# Binding the exposed strand and helix turn of an ACT domain-containing protein

One aspartate stands out at this site: it is the only charged residue in a surface made mostly of nonpolar side chains and open backbone. The target is an ACT domain-containing protein from *Fructilactobacillus sanfranciscensis*, and the binder is a 90-residue minibinder.

Target sequence: MTIAKKYIVNKELLPTILPKVVKAYKLLDSGKAKSISNAAKQIGISRDVIYKYRGLISDYDDSELSKKVIFSVRINDQYGVMSKILTVISKNDASVITINMTLPIHKEAVINFTIDTHQLRESLHEMLDEINELPEIISVNLISAE

Starting binder sequence: MSVLEAIYGFIDELRALLRRNVPGLGFEIQWERLDPSLDLYYLRVSSEKGLYAELYAAEEDDVEEVIEEMRRKAREFIEEVKRQEEEARR

Structure prediction before any mutation:
């Protein structure tokens, strides 16, 4: 048995079918799809594609190398911004472990999150980009990933 | 609505209360899931002058009682901060 070389690449370099296959595997692993046929139907790909790529592709953020992520968010401190951030985190199936927020005299704030990414649905990068797209967000900085 | 969701919503409410009632001071807000298996949560607010308030809540608690307790503790904290600020001006 030969151990194949593996590469880590930006999602944008992949044919669009490959990220869909990874999503199907996540549905199967989480129990949100009860069979390969069900996962294929939910994602809109064939069963044959799911079989073809089994064991050959995975999301880098799904590696066993890290389950805890620490990131910082600088915000314009407006009402409801915390709820928006937490909604994005929850929608991506990440769990918040700690929140530490400093409220200085001015209307900016810095929030440090520690999250558990064991069951993260999308990539960590995609989740952080989604947070950064919120209008109240000044910046998002990844501090560490286990 | 769950207790966790109520706490998350209250963090936004707490920030608004602090900005409205004690705008001249800095604060720190800390939330922690103390034990995932127990569904036990911890929330703390502290002023730059060392005053603080804290709350423990479990997912099994009555959500309306948790909300009322968070609001009561926040109001009491703010009153205490204002009192300390008035004394410091003497």
């Amino acid at each position: 048995m030969t151990i194949a070389k593996k590469y880590i690449v930006n999602k944008e370099l992949l044919p669009t079918i490959l990220p869909k296959v990874v999503k199907a595997y996540k549905l199967l692993d989480s129990g949100k799809a009860k069979s390969i046929s069900n996962a294929a139907k939910q994602i809109g790909i064939s069963r044959d594609v799911i079989y073809k790529y089994r064991g050959l592709i995975s999301d880098y953020d799904d590696s066993e190398l890290s389950k805890k992520v620490i990131f910082s968010v600088r915000i314009n401190d407006q009402y409801g911004v915390m709820s928006k951030i937490l909604t994005v985190i929850s929608k991506n199936d990440a769990s918040v472990i700690t929140i530490n927020m400093t409220l200085p005299i001015h209307k900016e704030a810095v929030i440090n999150f520690t999250i558990d990414t064991h069951q993260l649905r999308e990539s960590l990068h995609e989740m952080l980009d989604e947070i950064n797209e919120l209008p109240e967000i000044i910046s998002v900085n990844l501090i560490s990933a286990e | 609505m769950s207790v966790l969701e109520a706490i998350y919503g209250f963090i936004d409410e707490l920030r608004a209360l602090l900005r409205r009632n004690v705008p001249g001071l800095g604060f720190e807000i800390q939330w922690e899931r103390l034990d995932p298996s127990l569904d036990l949560y911890y929330l703390r607010v502290s002023s730059e002058k060392g005053l603080y308030a804290e709350l423990y809540a479990a997912e099994e608690d009555d959500v309306e009682e948790v909300i009322e307790e968070m609001r009561r503790k926040a109001r009491e904290f703010i009153e205490e901060v204002k009192r300390q600020e008035e004394e410091a001006r003497r």

That aspartate is D77 of the target. Beside it, the loop residues Y79 and G80 lead into a helix carrying V81, M82, S83 and L86. Next to these runs a strand, V96 to L103, whose backbone can pair with a strand from a binder. The starting design uses both features: its first helix lies over the turn and the target helix, and its first strand, around F27 to R33, pairs with the target strand. The structures here are computed, and the binding effects, however reasonable they look, are likewise only predictions.

Each variant below is compared with the baseline, meaning the best-ranked design up to that point.

## The paired strand, V96 to L103

The first variant carries I29V + E32P, both on the binder's pairing strand. It ranks far worse, and the baseline stays as it is. In the baseline, I29 pairs backbone to backbone with the target's M101 and rests against M101 and L103, while E32 lies against T98. With the edits, the model no longer settles on a binding pose it trusts. Proline is a likely contributor, since it lacks the backbone N-H that strands normally use, but the two edits are not separated.

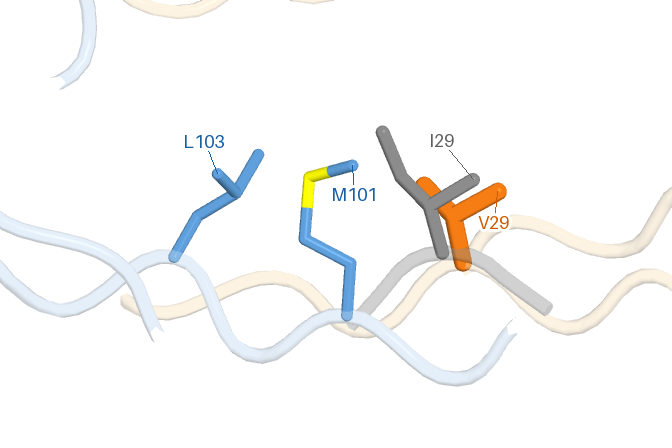
Binder edit I29V beside the target's M101 and L103, with the old side chain gray, the new one orange and the target residues blue. Each close-up shows one of several predicted models, with close polar atoms joined by dashes; the text follows the consensus of the predictions, so the two can differ.

Next comes R15F + W31F, one edit on the helix and one on the strand. This variant ranks better and becomes the new baseline, with both edits carried forward. R15 had formed a salt bridge with D77 and a hydrogen bond to the backbone of Q78; F15 gives these up and lies against D77, M101 and L103. F31 keeps its backbone pairing with I99 and its contact with V96 and I99, but loses I97 and T98. The gain may reflect a nonpolar side chain suiting M101 and L103, although W31F could also be responsible.

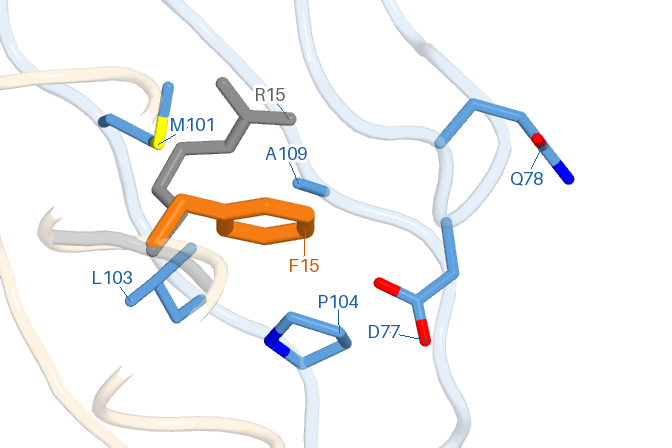
Binder edit R15F near the target's D77, M101 and L103.

E32Q + L34P changes two positions toward the end of the same strand. The variant is predicted to be harmless, ranking about level with the baseline, which is kept. Q32 still rests against T98, as E32 did, so the negative charge appears unnecessary there. P34 loses the contact that L34 made with R54, and F15 gains one with Y79.

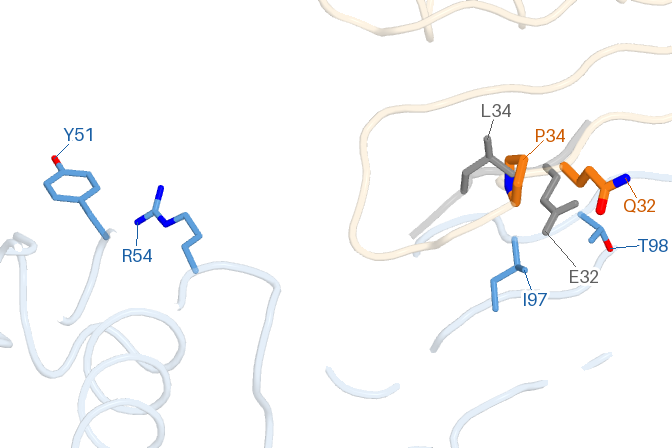
Binder edits E32Q and L34P near the target's T98 and R54.

## The helix turn, Y79 to S83

Four edits arrive together in the next variant: D12L + A16G + I29E + F31W. The set is computed to be strongly unfavorable, and the baseline stands. D12 had made hydrogen bonds to the backbone of M82 and S83 and to the S83 side chain; A16 had rested against Y79, and I29 and F31 had lined the paired strand. No trustworthy pose remains to show what replaces these contacts. Leucine cannot make D12's side-chain hydrogen bonds, and glutamate puts a charge beside nonpolar M101 and L103, so either edit could plausibly hurt.

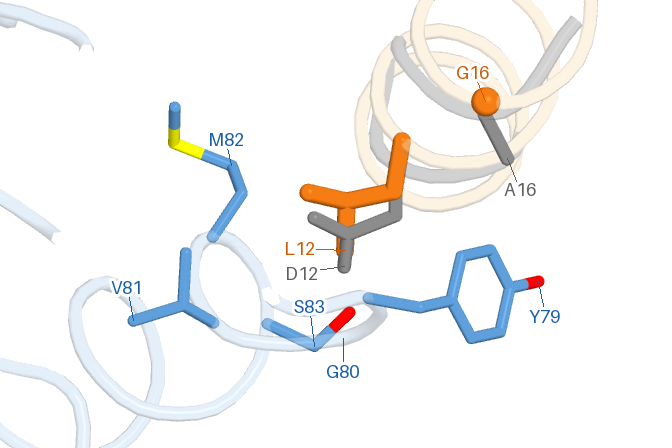
Binder edits D12L and A16G near the target's Y79, M82 and S83.

E13D + E60F tests the edge of the interface, and it ranks about the same as the baseline, which does not change. E13 had only grazed Y79, and D13 has no steady contact with the target. E60 had rested against S35, a contact F60 does not keep. The pose also shifts. With so little contact at stake, a neutral result is unsurprising.

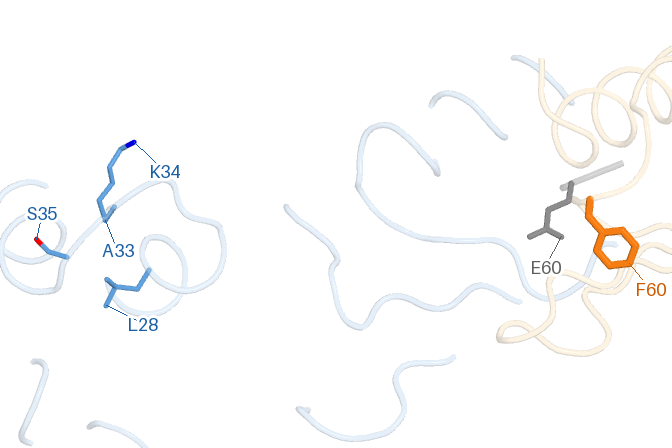
Binder edit E60F near the target's S35.

## The strand's V96 end and the L86 corner

R33H + Y42P ranks far worse, so neither edit is kept. In the baseline, R33 pairs backbone to backbone with I97 and lies against it. H33 loses that pairing and sits against S95 instead, in a shifted pose. Y42 has no steady contact with the target before or after. The lost strand pairing is a reasonable suspect, but proline at position 42 could also disturb the binder itself.

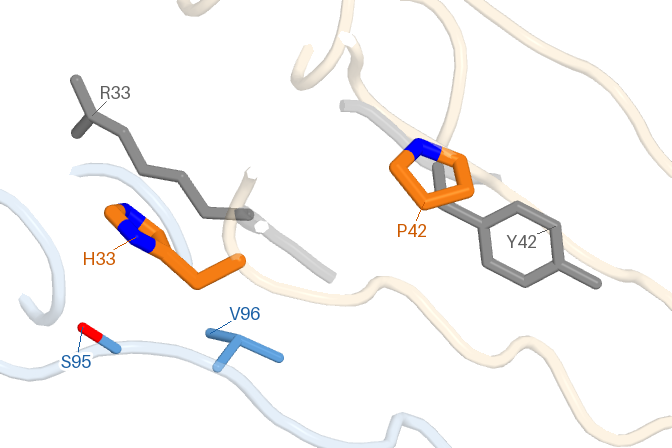
Binder edits R33H and Y42P near the target's S95 and V96.

The following variant combines Y8R + L25M + L34M + L40F. It ranks worse, and the baseline holds. R8 still reaches L86, as Y8 did, and M34 keeps the contact with R54. M25 grazes L103 and I105 where L25 had grazed P104, while F40 adds I50 and R54 to its contact with I36. F15 also meets Y79. Most contacts are therefore kept or extended; a charged arginine against nonpolar L86 is one possible cost, but the set does not isolate it.

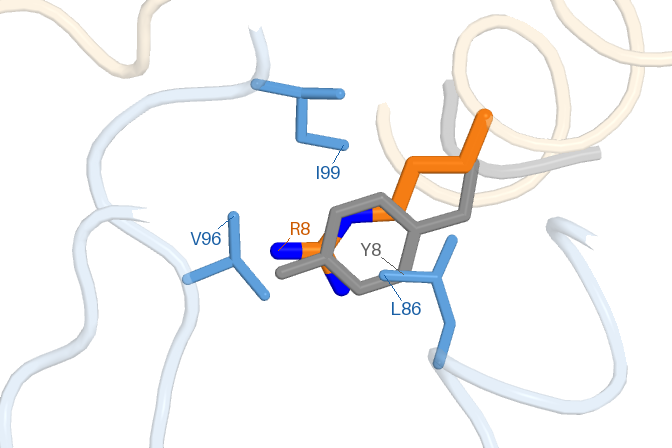
Binder edit Y8R near the target's L86.

## D77, M101 and L103

F15V + L25V returns to the helix position facing M101 and L103. The variant is predicted to be helpful: it ranks better, and both edits join the baseline. V15 keeps the contacts with M101 and L103 but gives up the one with D77. V25 grazes L103 and I105 instead of P104, the pose shifts, and L38 gains a contact with K26. One inference is that a smaller nonpolar side chain is enough for this patch, though L25V may share the credit.

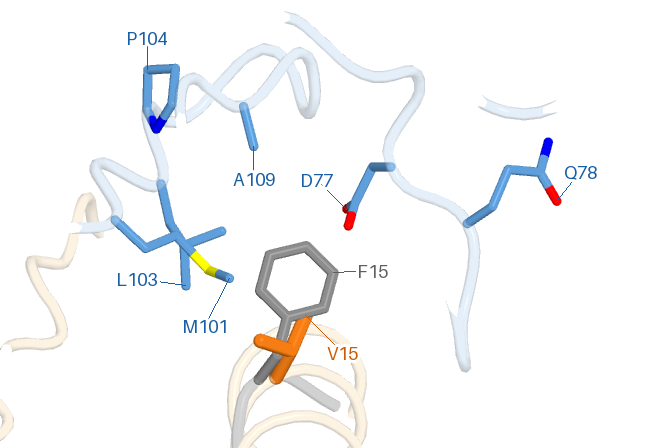
Binder edit F15V near the target's D77, M101 and L103.

With D12L + E60A, the helix-turn position changes again, this time alongside a single loop edit. The variant ranks far worse, and the baseline is unchanged. D12 had held the backbone of M82 and S83 and the S83 side chain through hydrogen bonds; E60 had only grazed K32. The model again finds no pose it can stand behind. Losing D12's polar contacts is the likelier cause, because leucine cannot replace those bonds and E60 touches so little.

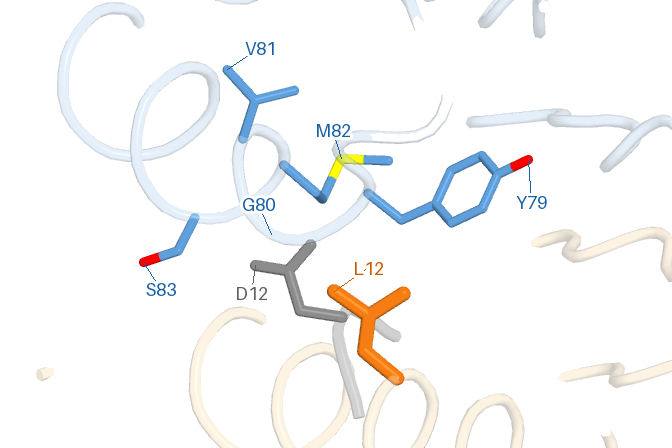
Binder edit D12L near the target's G80, M82 and S83.

F27R + L38F is computed to be strongly unfavorable, and neither edit is carried forward. F27 had both paired its backbone with L103 and rested its ring against that residue. R27 keeps the backbone pairing but loses the side-chain contact, and F38 loses the contact L38 made with K26. A charged arginine is a poor match for nonpolar L103, which probably matters here, though L38F is not ruled out.

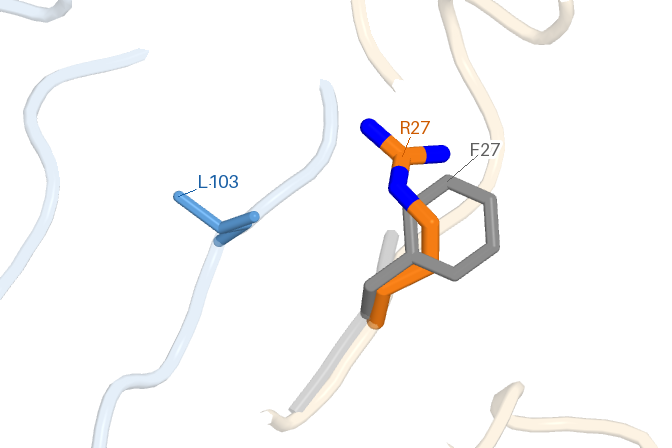
Binder edit F27R near the target's L103.

## M82, N100 and the L86 corner

I11W + E32W places a large aromatic residue on the helix and another on the strand. The variant ranks about the same, so the baseline remains. W11 keeps the contact with M82 and adds I99 and M101, and W32 still lies against T98. E28 gains a hydrogen bond and a contact with N100, R33 gains I97, and L38 loses K26. The extra contacts bring no predicted gain, and they do not explain why.

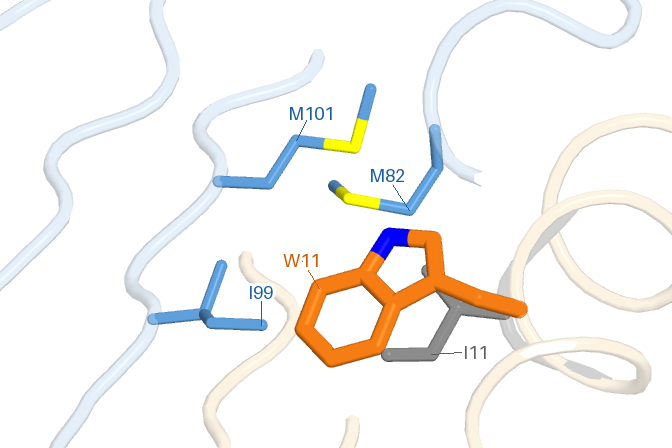
Binder edit I11W near the target's M82, I99 and M101.

Y8L + G24E + R33A + S37R spans the helix, a loop and both ends of the paired strand. This variant ranks better, and all four edits enter the baseline. L8 keeps the contact with L86, and A33 keeps the backbone pairing with I97. E24 grazes I105 just as G24 did. R37 loses the hydrogen bond S37 made to K26, while Q30 gains one to N100. Leucine is a natural nonpolar partner for L86, but the improvement belongs to the set, not to any one edit.

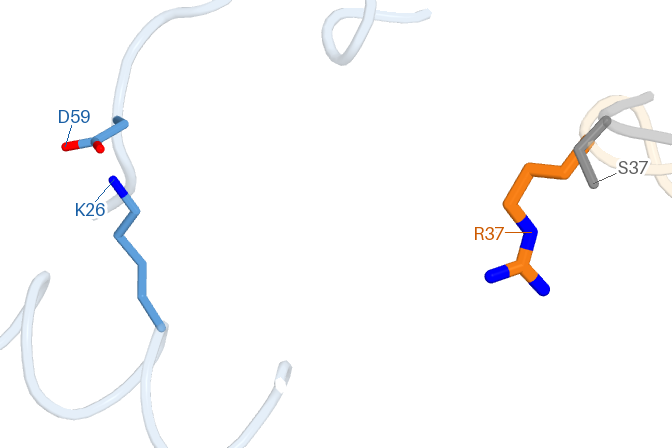
Binder edit S37R near the target's K26 and D59.

## Y79, D77 and the floor beneath them

A16I + R19K is predicted to be harmless, ranking level with the baseline, which stays in place. I16 rests against Y79 as A16 did. K19 keeps the salt bridge with D77 but loses R19's contact with L103. Lysine carries the same positive charge as arginine, which fits its ability to stand in here.

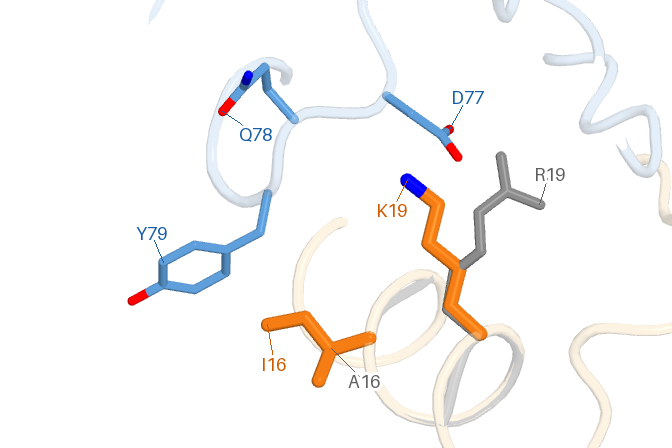
Binder edits R19K and A16I near the target's D77 and Y79.

V15G + E48A ranks worse, and the baseline keeps its valine. V15 had covered M101 and L103; G15 only grazes L103. A48 loses a faint touch on I105. Elsewhere, R19 gains a hydrogen bond to the backbone of K107, I29 loses L103, and Q30 loses its hydrogen bond to N100. Glycine has no side chain to cover the nonpolar patch, a likely reason for the drop.

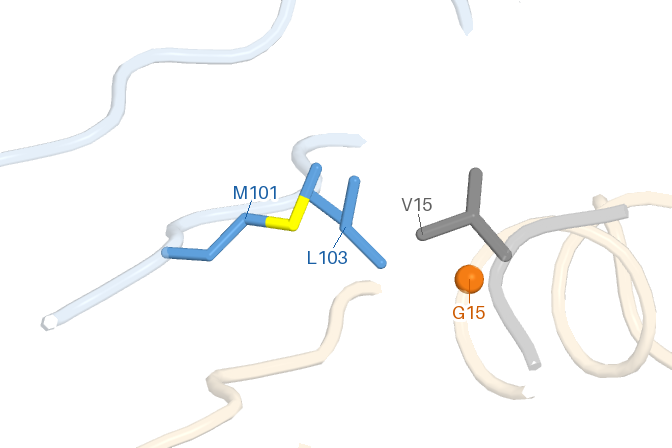
Binder edit V15G near the target's M101 and L103.

## M82, S83 and the helix above them

I11M + L18D ranks far worse, leaving the baseline as it was. M11 keeps the contact with M82 and adds I99, and A33 gains I97. D18 loses the faint touch L18 had on L103, and R19 also lets go of L103. The contacts at position 11 look sound, so the charge introduced at position 18 is the more suspect change, but this remains an inference.

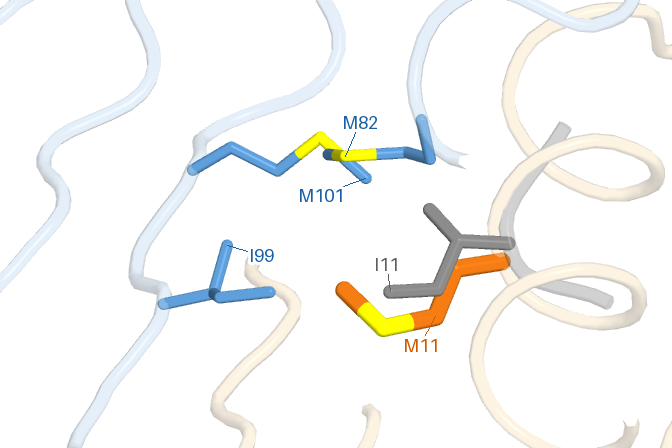
Binder edit I11M near the target's M82, I99 and M101.

A16V + E24W is computed to be neither favorable nor unfavorable, and the baseline does not move. V16 stays against Y79, and W24 grazes I105 as E24 did. R19 loses both its contact and its salt bridge with D77. That the ranking holds suggests this salt bridge is not decisive.

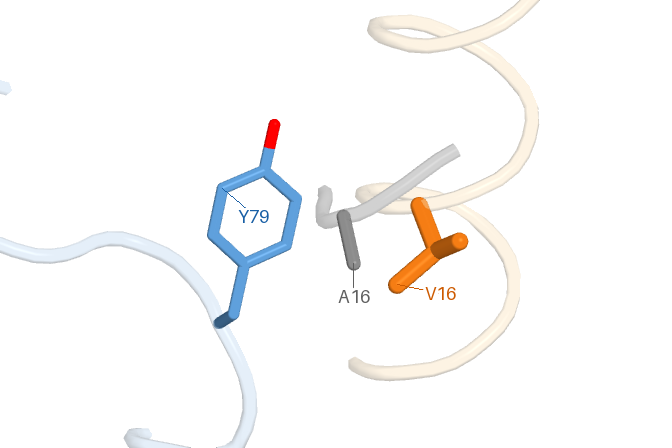
Binder edit A16V near the target's Y79.

D12N + L18F is predicted to be strongly harmful, and neither edit is kept. N12 loses D12's hydrogen bonds and only grazes Y79, G80, M82 and S83. F18 has no steady contact, R19 loses its contact with D77, and Q30 loses its bond to N100, while F31 gains I97. Asparagine is close to aspartate in size but lacks its negative charge, which may be what this turn needs; L18F could also contribute.

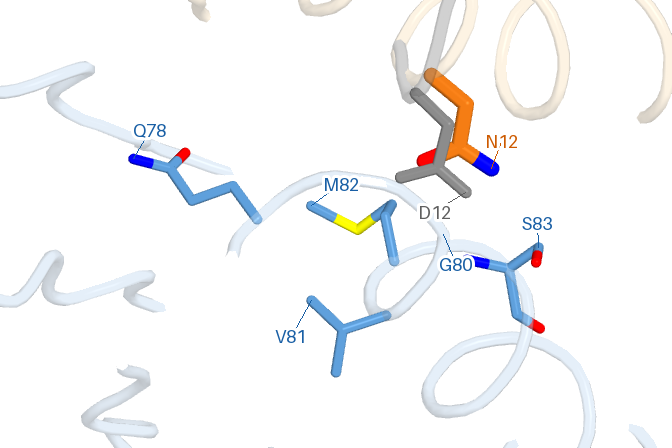
Binder edit D12N near the target's G80, M82 and S83.

## The best design

The overall best is the baseline set by Y8L + G24E + R33A + S37R, which also carries R15V, L25V and W31F relative to the starting design. It ranks far better than the start, and its predicted interface is confident.

Final binder sequence: MSVLEAILGFIDELVALLRRNVPEVGFEIQFEALDPRLDLYYLRVSSEKGLYAELYAAEEDDVEEVIEEMRRKAREFIEEVKRQEEEARR

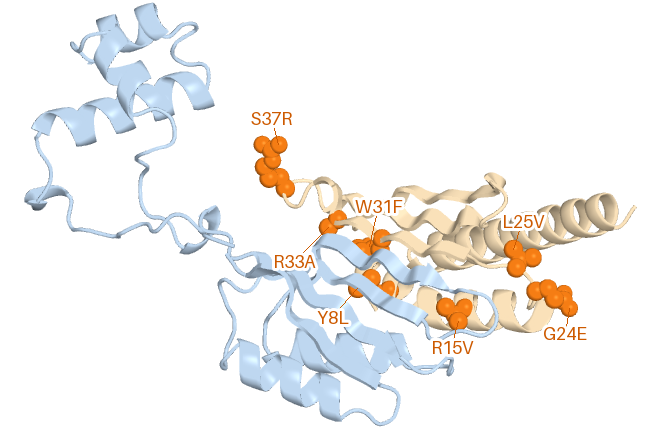
The whole final complex, with the target pale blue, the binder pale orange and the side chains that differ from the start shown as orange spheres.

## What this target wants from a binder

The predictions favor an acid at binder position 12, facing the target's G80, M82 and S83. Every variant that replaces D12 ranks far worse, whether with leucine or asparagine, though always alongside other edits.

Along the target strand, they favor preserved backbone pairing with I97, I99, M101 and L103. Phenylalanine at 27 and isoleucine at 29 belong to the best design, and variants that put a charge at either position rank far worse. Phenylalanine serves at 31. Position 33 tolerates alanine while its pairing holds. Position 32 accepts glutamate, glutamine or tryptophan; proline there appears only in a failed pair.

Toward M101 and L103, position 15 does best with a modest nonpolar side chain such as valine, while glycine appears to leave too little. Leucine at 8 suits L86, and arginine there looks doubtful. Position 11 works as isoleucine and tolerates tryptophan; methionine is untested apart from L18D. Position 18 is best left as leucine, although its faint contact with the target does not explain why.

Position 16 accepts alanine, valine or isoleucine against Y79. A positive charge at 19 can pair with D77, but the ranking survives without that salt bridge. Loop positions that only graze the target, such as 24 and 60, offer little to gain. What to avoid, then, is removing the acid at 12, placing charges against the nonpolar strand, and counting added contacts as progress in themselves.